A protein surface that mixes greasy and charged side chains poses an awkward chemical problem: a binder has to cover the greasy ones without stranding the charges away from water. The site on this bacterial helix-turn-helix transcriptional regulator is such a surface, with valine, proline and phenylalanine lying among acids and bases.

The target sequence: MNLAKLRGVLAEKGITQRELAKKLGLTTKSVNAKLNGRCKISVDEAASMSKILELKEPSRIFFD

The starting design, an 83-residue minibinder: SEAEVEKEFKKLFKKAKKEILAAALKSDKTAQKVVDKYKKLAKELVEKYLGDDQKKLKKAYFRLIDISLDGMKKEAIKAAAAQ

Co-folded model of the target and the binder:
Amino acid sequence: MNLAKLRGVLAEKGITQRELAKKLGLTTKSVNAKLNGRCKISVDEAASMSKILELKEPSRIFFD
Amino acid sequence: SEAEVEKEFKKLFKKAKKEILAAALKSDKTAQKVVDKYKKLAKELVEKYLGDDQKKLKKAYFRLIDISLDGMKKEAIKAAAAQ
């Protein structure tokens, strides 16, 4: 899983971790932990993130 | 298991990207045939390693498969058009 690329997409789109957490129905603390590798991103969360962030090729982030 | 699916996905998506790029140089239709082939193969891997009691998990994998391979085709066609 390429978390650096995922964080890079957030920065590029100007989406805060707080905004992402709200859209996912998670706490900001939980999203921060996931984006920094302290907590696992589930496949369902990866699918939701892919839609929210309009990822062109999620496999390069989640199956790398 | 999920670990087995994701290990096989790394290999499968790497191969899929190469074939989709080559097919897009021929036509959009040829690229779509390769996309459909790899969607089937990836979904079969999910069914192989996950059971009927994991329906929600399998659906999440199916969504990621579709988005990823459709995205590979879009990028491949864009790259071919730039040539």
């Amino acid at each position: 899983m390429n978390l650096a690329k995922l964080r890079g997409v957030l920065a590029e789109k100007g989406i805060t971790q707080r905004e992402l957490a709200k859209k996912l129905g998670l706490t900001t603390k939980s999203v921060n932990a996931k984006l920094n590798g302290r907590c696992k991103i589930s496949v369902d969360e990866a699918a939701s993130m892919s839609k929210i962030l309009e990822l062109k090729e999620p496999s390069r982030i989640f199956f790398d | 298991s999920e670990a087995e699916v994701e290990k096989e996905f790394k290999k499968l998506f790497k191969k899929a990207k190469k074939e989709i790029l080559a097919a897009a140089l021929k036509s959009d239709k040829t690229a779509q045939k390769v996309v459909d082939k790899y969607k089937k193969l990836a979904k079969e891997l999910v069914e192989k390693y996950l059971g009927d009691d994991q329906k929600k998990l399998k659906k999440a994998y199916f969504r990621l498969i579709d988005i990823s391979l459709d995205g590979m085709k879009k990028e491949a066609i864009k790259a071919a058009a730039a040539q």

None of these binders has been made or tested, so every structure and binding effect here is a prediction. The binder faces the target with helices 1 and 3. Each trial makes one or more substitutions in the best design so far, the baseline, and is compared with it.

What happens when the binder's Glu2, at the start of helix 1, changes to Ala? The design is predicted to bind more weakly. Glu2 forms a salt bridge with the target's Lys40, whereas alanine keeps no lasting contact, which suggests that the charge pair is useful.

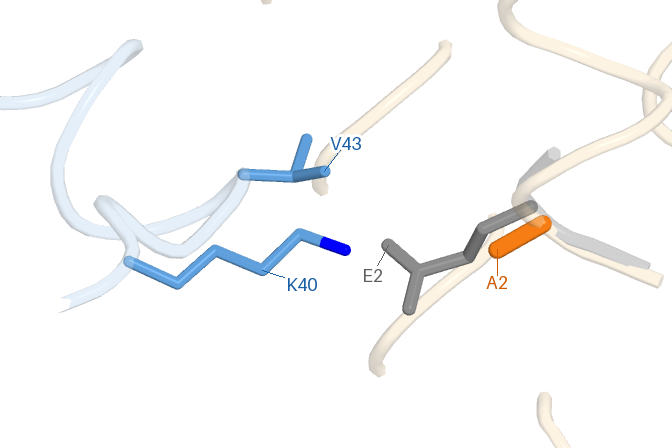
Glu2 to Ala, with the old side chain in gray, the new one in orange, and the target's Lys40 and Val43 in blue. These views use one predicted model apiece and draw its polar contacts as dashes; the description keeps to bonds found in a majority of the models.

What about Glu2 to Tyr, together with Lys56 to His in the binder's helix 3? This too is expected to be a weaker binder. Tyrosine rests against the target's Lys40 without pairing with its charge, and His56 only grazes the target's Asp44. The binder's Arg63 also loses its salt bridge to Asp44 and its contact with Ala47. Either substitution could be responsible.

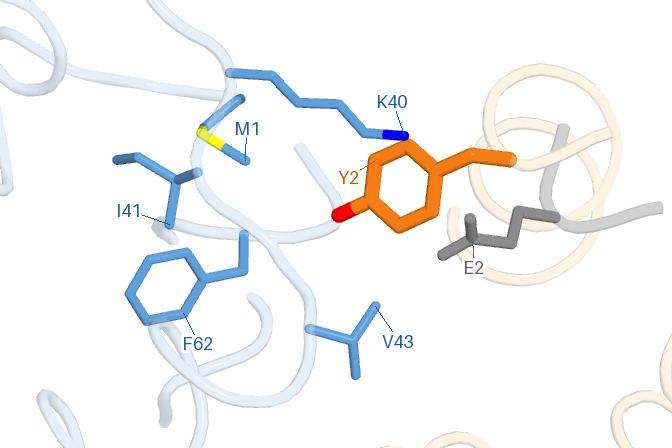
Glu2 to Tyr, with target residues including Lys40, Ile41 and Val43.

How does Phe13 to Met, further along helix 1, fare? It is predicted to bind more weakly. The phenyl ring lies against the target's Ser59 and Phe63, while flexible methionine settles against neither. The hydrogen bond from the binder's Ser68 to the Ser59 backbone disappears as well.

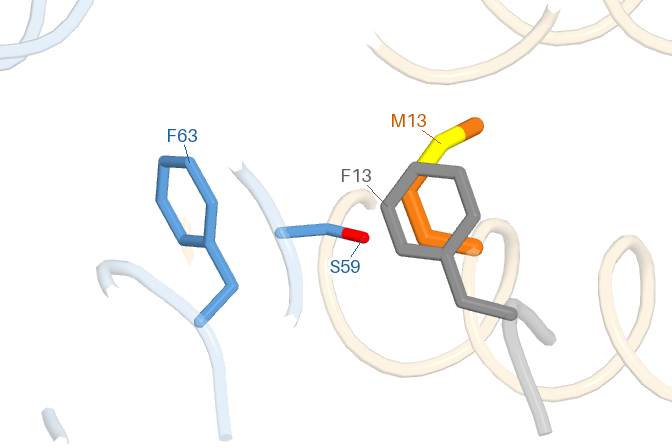
Phe13 to Met, beside the target's Ser59 and Phe63.

What does Ala60 to Leu do in helix 3? The result is expected to be a much weaker binder. Alanine's methyl group sits against the target's Val43 and Asp44, and with leucine the binder can no longer be placed reliably. There is probably too little room for the larger side chain.

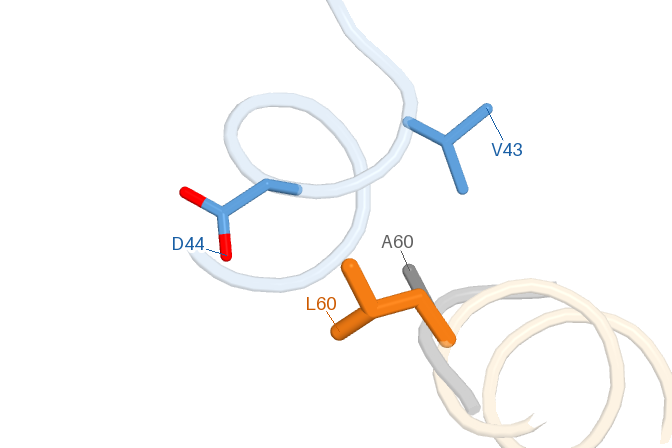
Ala60 to Leu, beside the target's Val43 and Asp44.

Back in helix 1, what comes of Phe13 to Asn? This variant is predicted to bind more weakly. Asparagine still reaches the target's Ser59 but misses Phe63, and the binder also loses the Ser68 hydrogen bond and Leu64's contact with the target's Pro58. Taken with the methionine result, this suggests that a broad, flat ring suits position 13.

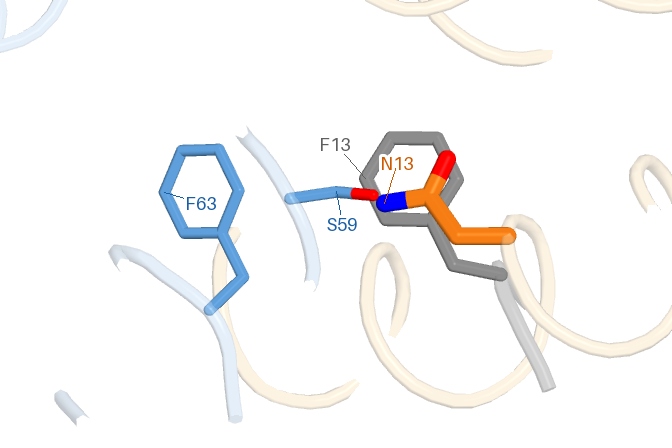
Phe13 to Asn, with the target's Ser59 and Phe63.

What is the effect of Tyr61 to Met in helix 3? The design is predicted to bind far more weakly. Tyrosine spans the target's Val43 and Phe63, whereas the methionine variant has no dependable bound arrangement. A thin, flexible chain may be unable to fill the space that the ring occupies.

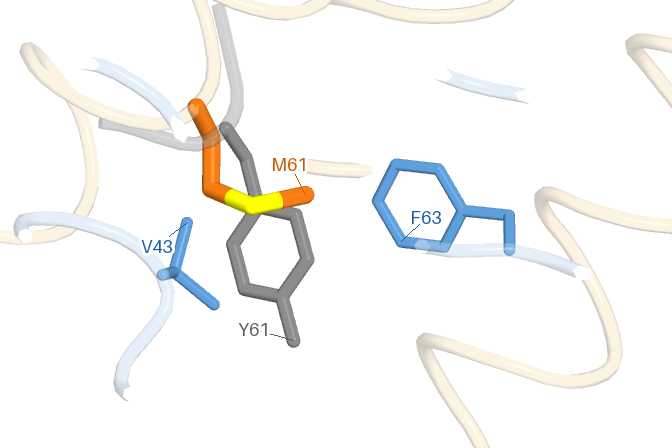
Tyr61 to Met, with the target's Val43 and Phe63.

What if helix 1 takes both Lys17 to Arg and Leu25 to Lys? Predicted binding is about the same, and the baseline stays. Arginine keeps the salt bridge to the target's Glu57 and now touches the target's Arg60, though like charges remain close there. Position 25 has no steady contact either way. Elsewhere, the binder's Arg63 gives up its salt bridge and nears the target's Lys51.

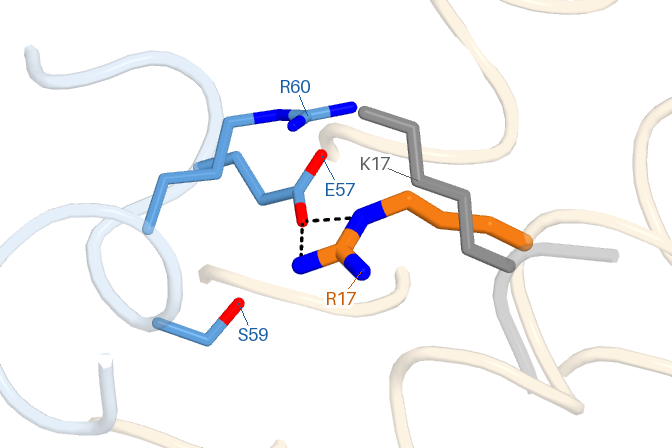
Lys17 to Arg, near the target's Glu57, Ser59 and Arg60.

How does the design respond to Met72 to Tyr in helix 3? It is expected to be a weaker binder. Tyrosine keeps methionine's contact with the target's Glu57 and adds a hydrogen bond to Ser59, but the binder's Ser68 loses its own bond to that residue's backbone. A new hydrogen bond need not be a net gain, since its partners must first shed water.

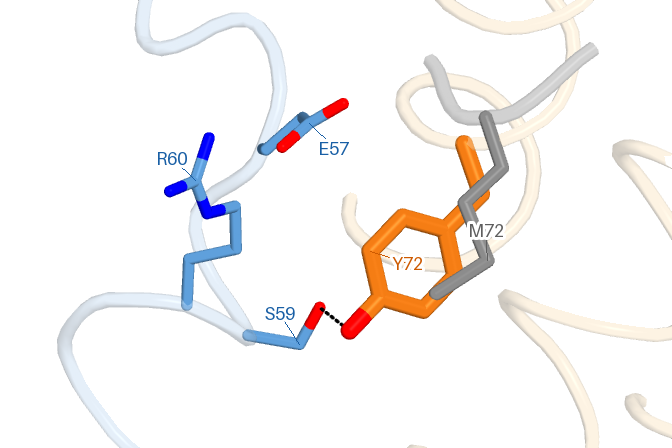
Met72 to Tyr, near the target's Glu57, Ser59 and Arg60.

What about Tyr61 to Ile? This design is predicted to bind much more weakly. Where tyrosine meets the target's Val43 and Phe63, isoleucine yields no trustworthy model of the complex. Both isoleucine and methionine are hydrophobic, so greasiness alone seems insufficient here, and the ring's shape or reach probably matters.

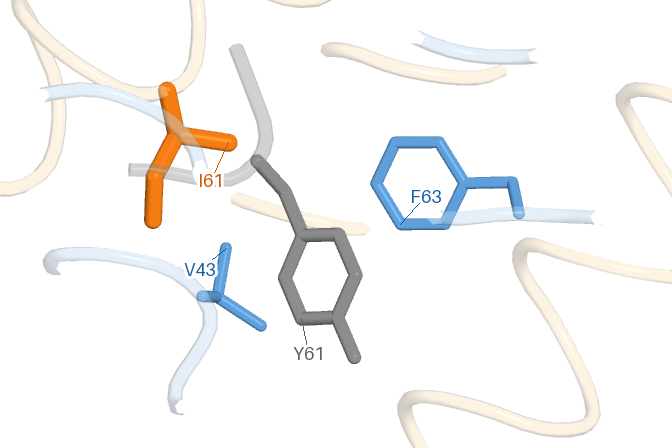
Tyr61 to Ile, beside the target's Val43 and Phe63.

What follows from Lys10 to Arg in helix 1? The variant is expected to be a weaker binder. Both side chains are positive, and both lie against the target's Phe63 and Asp64, so the contacts do not explain the difference.

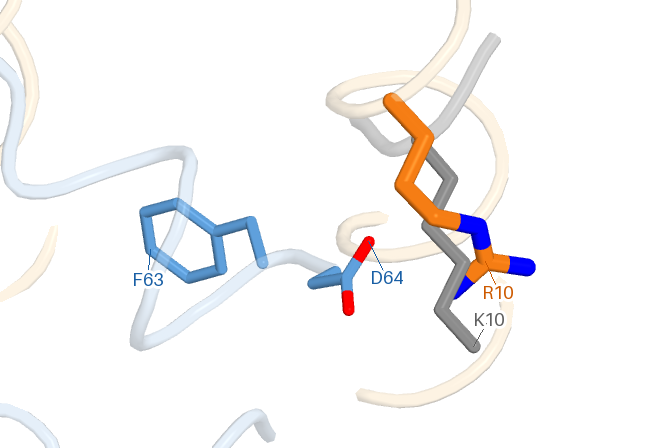
Lys10 to Arg, with the target's Phe63 and Asp64.

How does Gly71 to Tyr, in helix 3, turn out? It is predicted to bind far more weakly. Glycine only brushes the target's Lys56, and with tyrosine the binder's position on the target becomes uncertain. A plausible reading is that the helix passes too close to the target to admit a large ring.

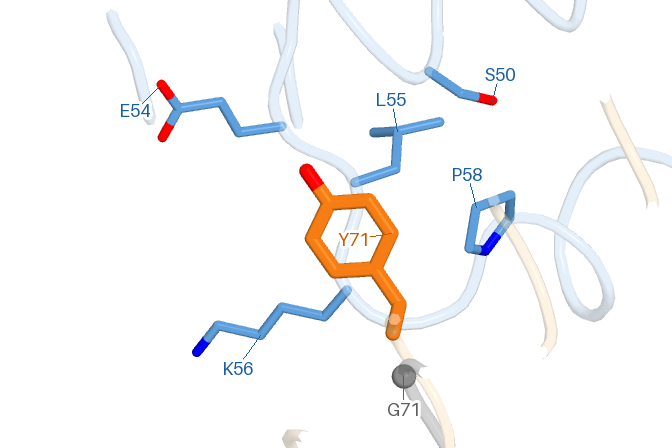
Gly71 to Tyr, with target residues including Leu55, Lys56 and Pro58.

What do Leu57 to Ile and Ser68 to Tyr do together in helix 3? The pair is expected to make a much weaker binder. In the baseline, Leu57 touches the target's Val43 and Ser68 bonds to the Ser59 backbone, but the variant gives no reliable complex to inspect. Crowding by tyrosine is possible, as is a poor fit of isoleucine's branch, and the trial cannot separate them.

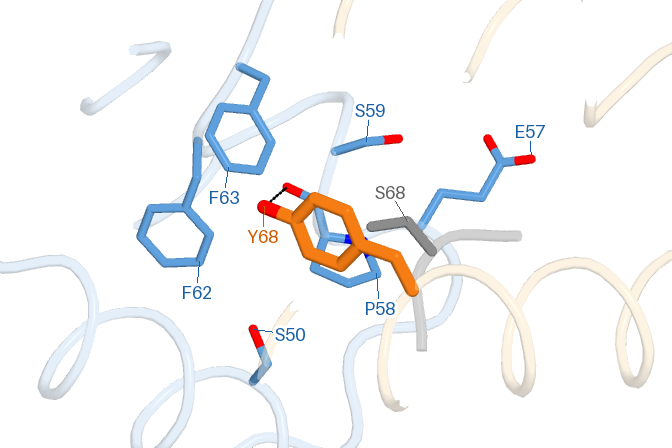
Ser68 to Tyr, with target residues including Pro58, Ser59 and Phe63.

What happens with Phe9 to Leu in helix 1? The design is predicted to bind more tightly and becomes the baseline. Leucine keeps the contact with the target's Phe63, and the differences appear in helix 3. The binder's Leu64 trades the target's Pro58 for Val43 and Phe62, its Ile67 gains the target's Ala47, and its Ser68 loses the hydrogen bond. The smaller side chain may let the helices settle differently, with packing that outweighs the lost bond.

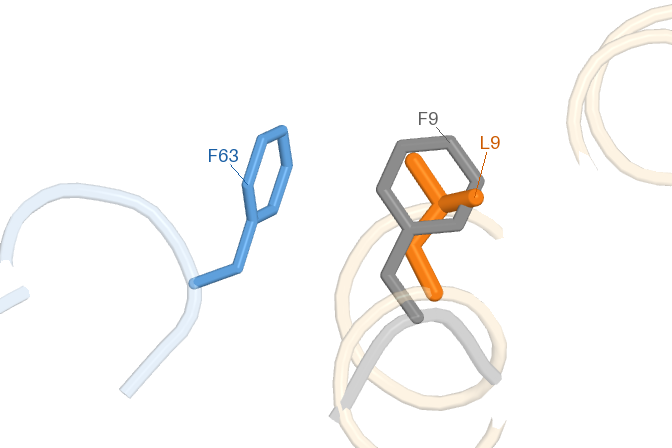
Phe9 to Leu, beside the target's Phe63.

With Leu9 in place, what does Gly71 to Ala do? This variant is predicted to bind much more tightly, and the substitution is carried forward. Where glycine skims the target's Lys56, alanine's methyl group nestles against Pro58. The binder's Arg63 gains a hydrogen bond to the target's Ser48, while its Met72 leaves Glu57. Alanine probably fills a gap too small for tyrosine, and it also favors a helix more than glycine does.

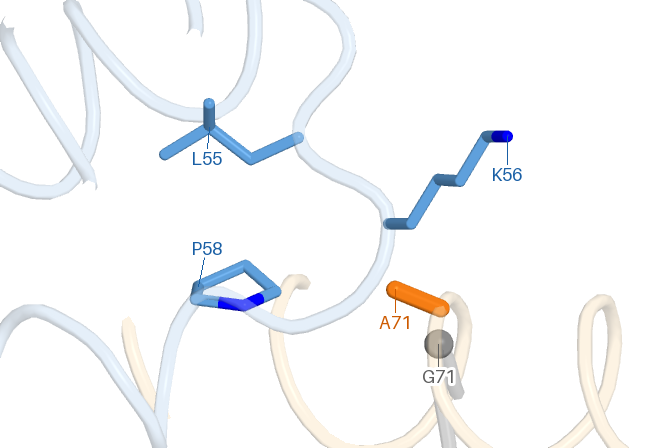
Gly71 to Ala, with the target's Leu55, Lys56 and Pro58.

What comes of combining Glu6 to Asp in helix 1 with Ser68 to Ile in helix 3? The result is expected to be a stronger binder, and both substitutions join the baseline. Asp6 touches the target's Phe63 as glutamate does. Ser68, already without its hydrogen bond, makes only glancing contact with the target's Pro58, Ser59 and Phe63, whereas isoleucine sits firmly against them. That hydrophobic cover is a likely explanation, although neither substitution is tested alone.

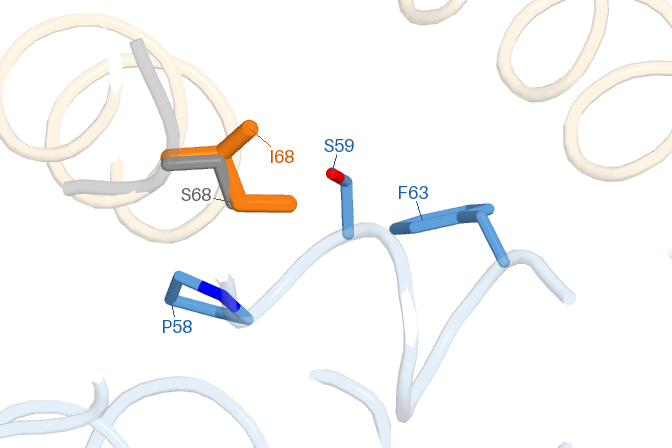
Ser68 to Ile, with the target's Pro58, Ser59 and Phe63.

How about Asp6 to Ile with Phe13 to Tyr, both in helix 1? The design is predicted to bind about as tightly as the baseline, and neither is kept. Position 6 still meets the target's Phe63, and tyrosine preserves the ring's contacts with Ser59 and Phe63. This fits an aromatic preference at position 13, though the two effects could also be cancelling.

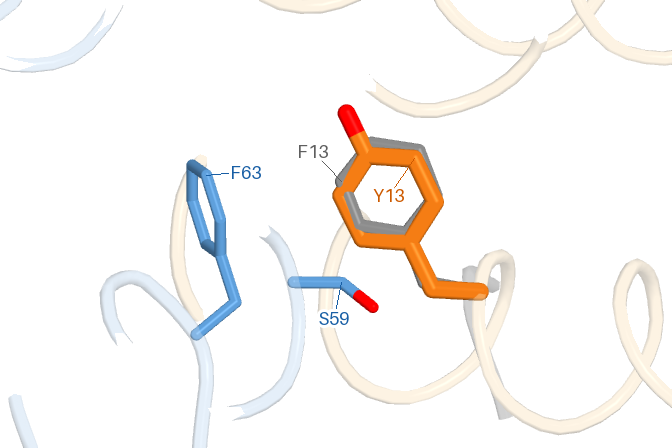
Phe13 to Tyr, beside the target's Ser59 and Phe63.

What does Glu4 to Asp do in helix 1? Predicted binding is essentially unchanged, so the baseline keeps Glu4. Neither side chain stays in touch with the target, and shortening it leaves the charge intact.

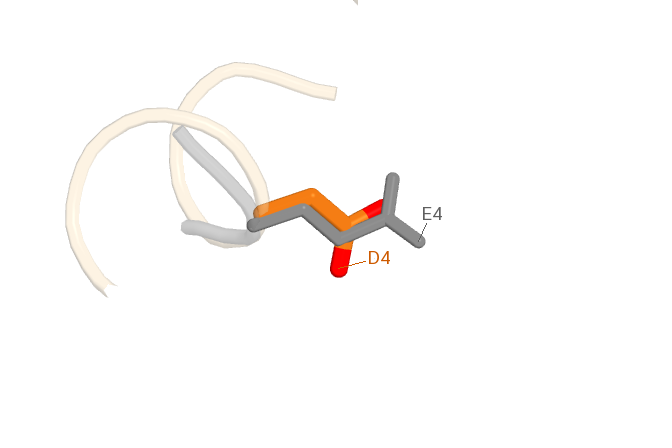
Glu4 to Asp, with no target residue close enough to be drawn.

The best design overall carries Glu6 to Asp, Phe9 to Leu, Ser68 to Ile and Gly71 to Ala. Its interface is modelled with confidence, and it is expected to be a much stronger binder than the starting design.

Its sequence: SEAEVDKELKKLFKKAKKEILAAALKSDKTAQKVVDKYKKLAKELVEKYLGDDQKKLKKAYFRLIDIILDAMKKEAIKAAAAQ

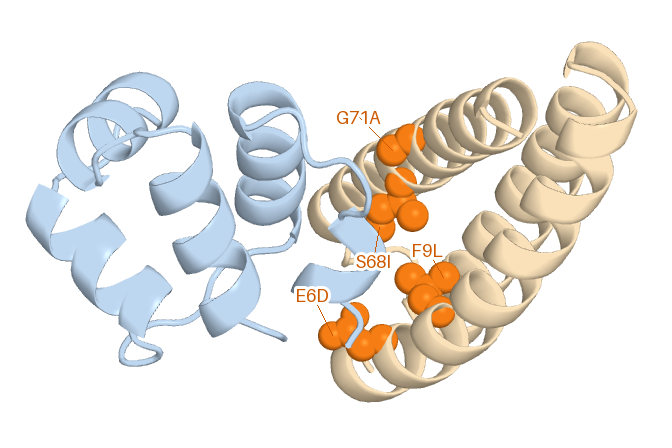
The whole final complex, with the target in pale blue, the binder in pale orange, and the side chains that differ from the start as orange spheres.

The predictions favor a binder that closely covers the target's Val43, Ala47, Pro58 and Phe63, with each side chain sized to its space. On helix 1, that means leucine rather than phenylalanine at position 9 and an aromatic ring at 13, both against Phe63. On helix 3, it means tyrosine at 61 and small alanines at 60 and 71, with Leu57, Leu64, Ile67 and Ile68 completing the hydrophobic face.

Around that face, the favored design pairs the binder's Glu2, Lys17 and Arg63 with the target's Lys40, Glu57 and Asp44, respectively, and keeps lysine at position 10. The predictions argue against removing the acid at position 2, giving up the rings at 13 or 61, and adding bulk such as leucine at 60 or tyrosine at 71, 72 and possibly 68.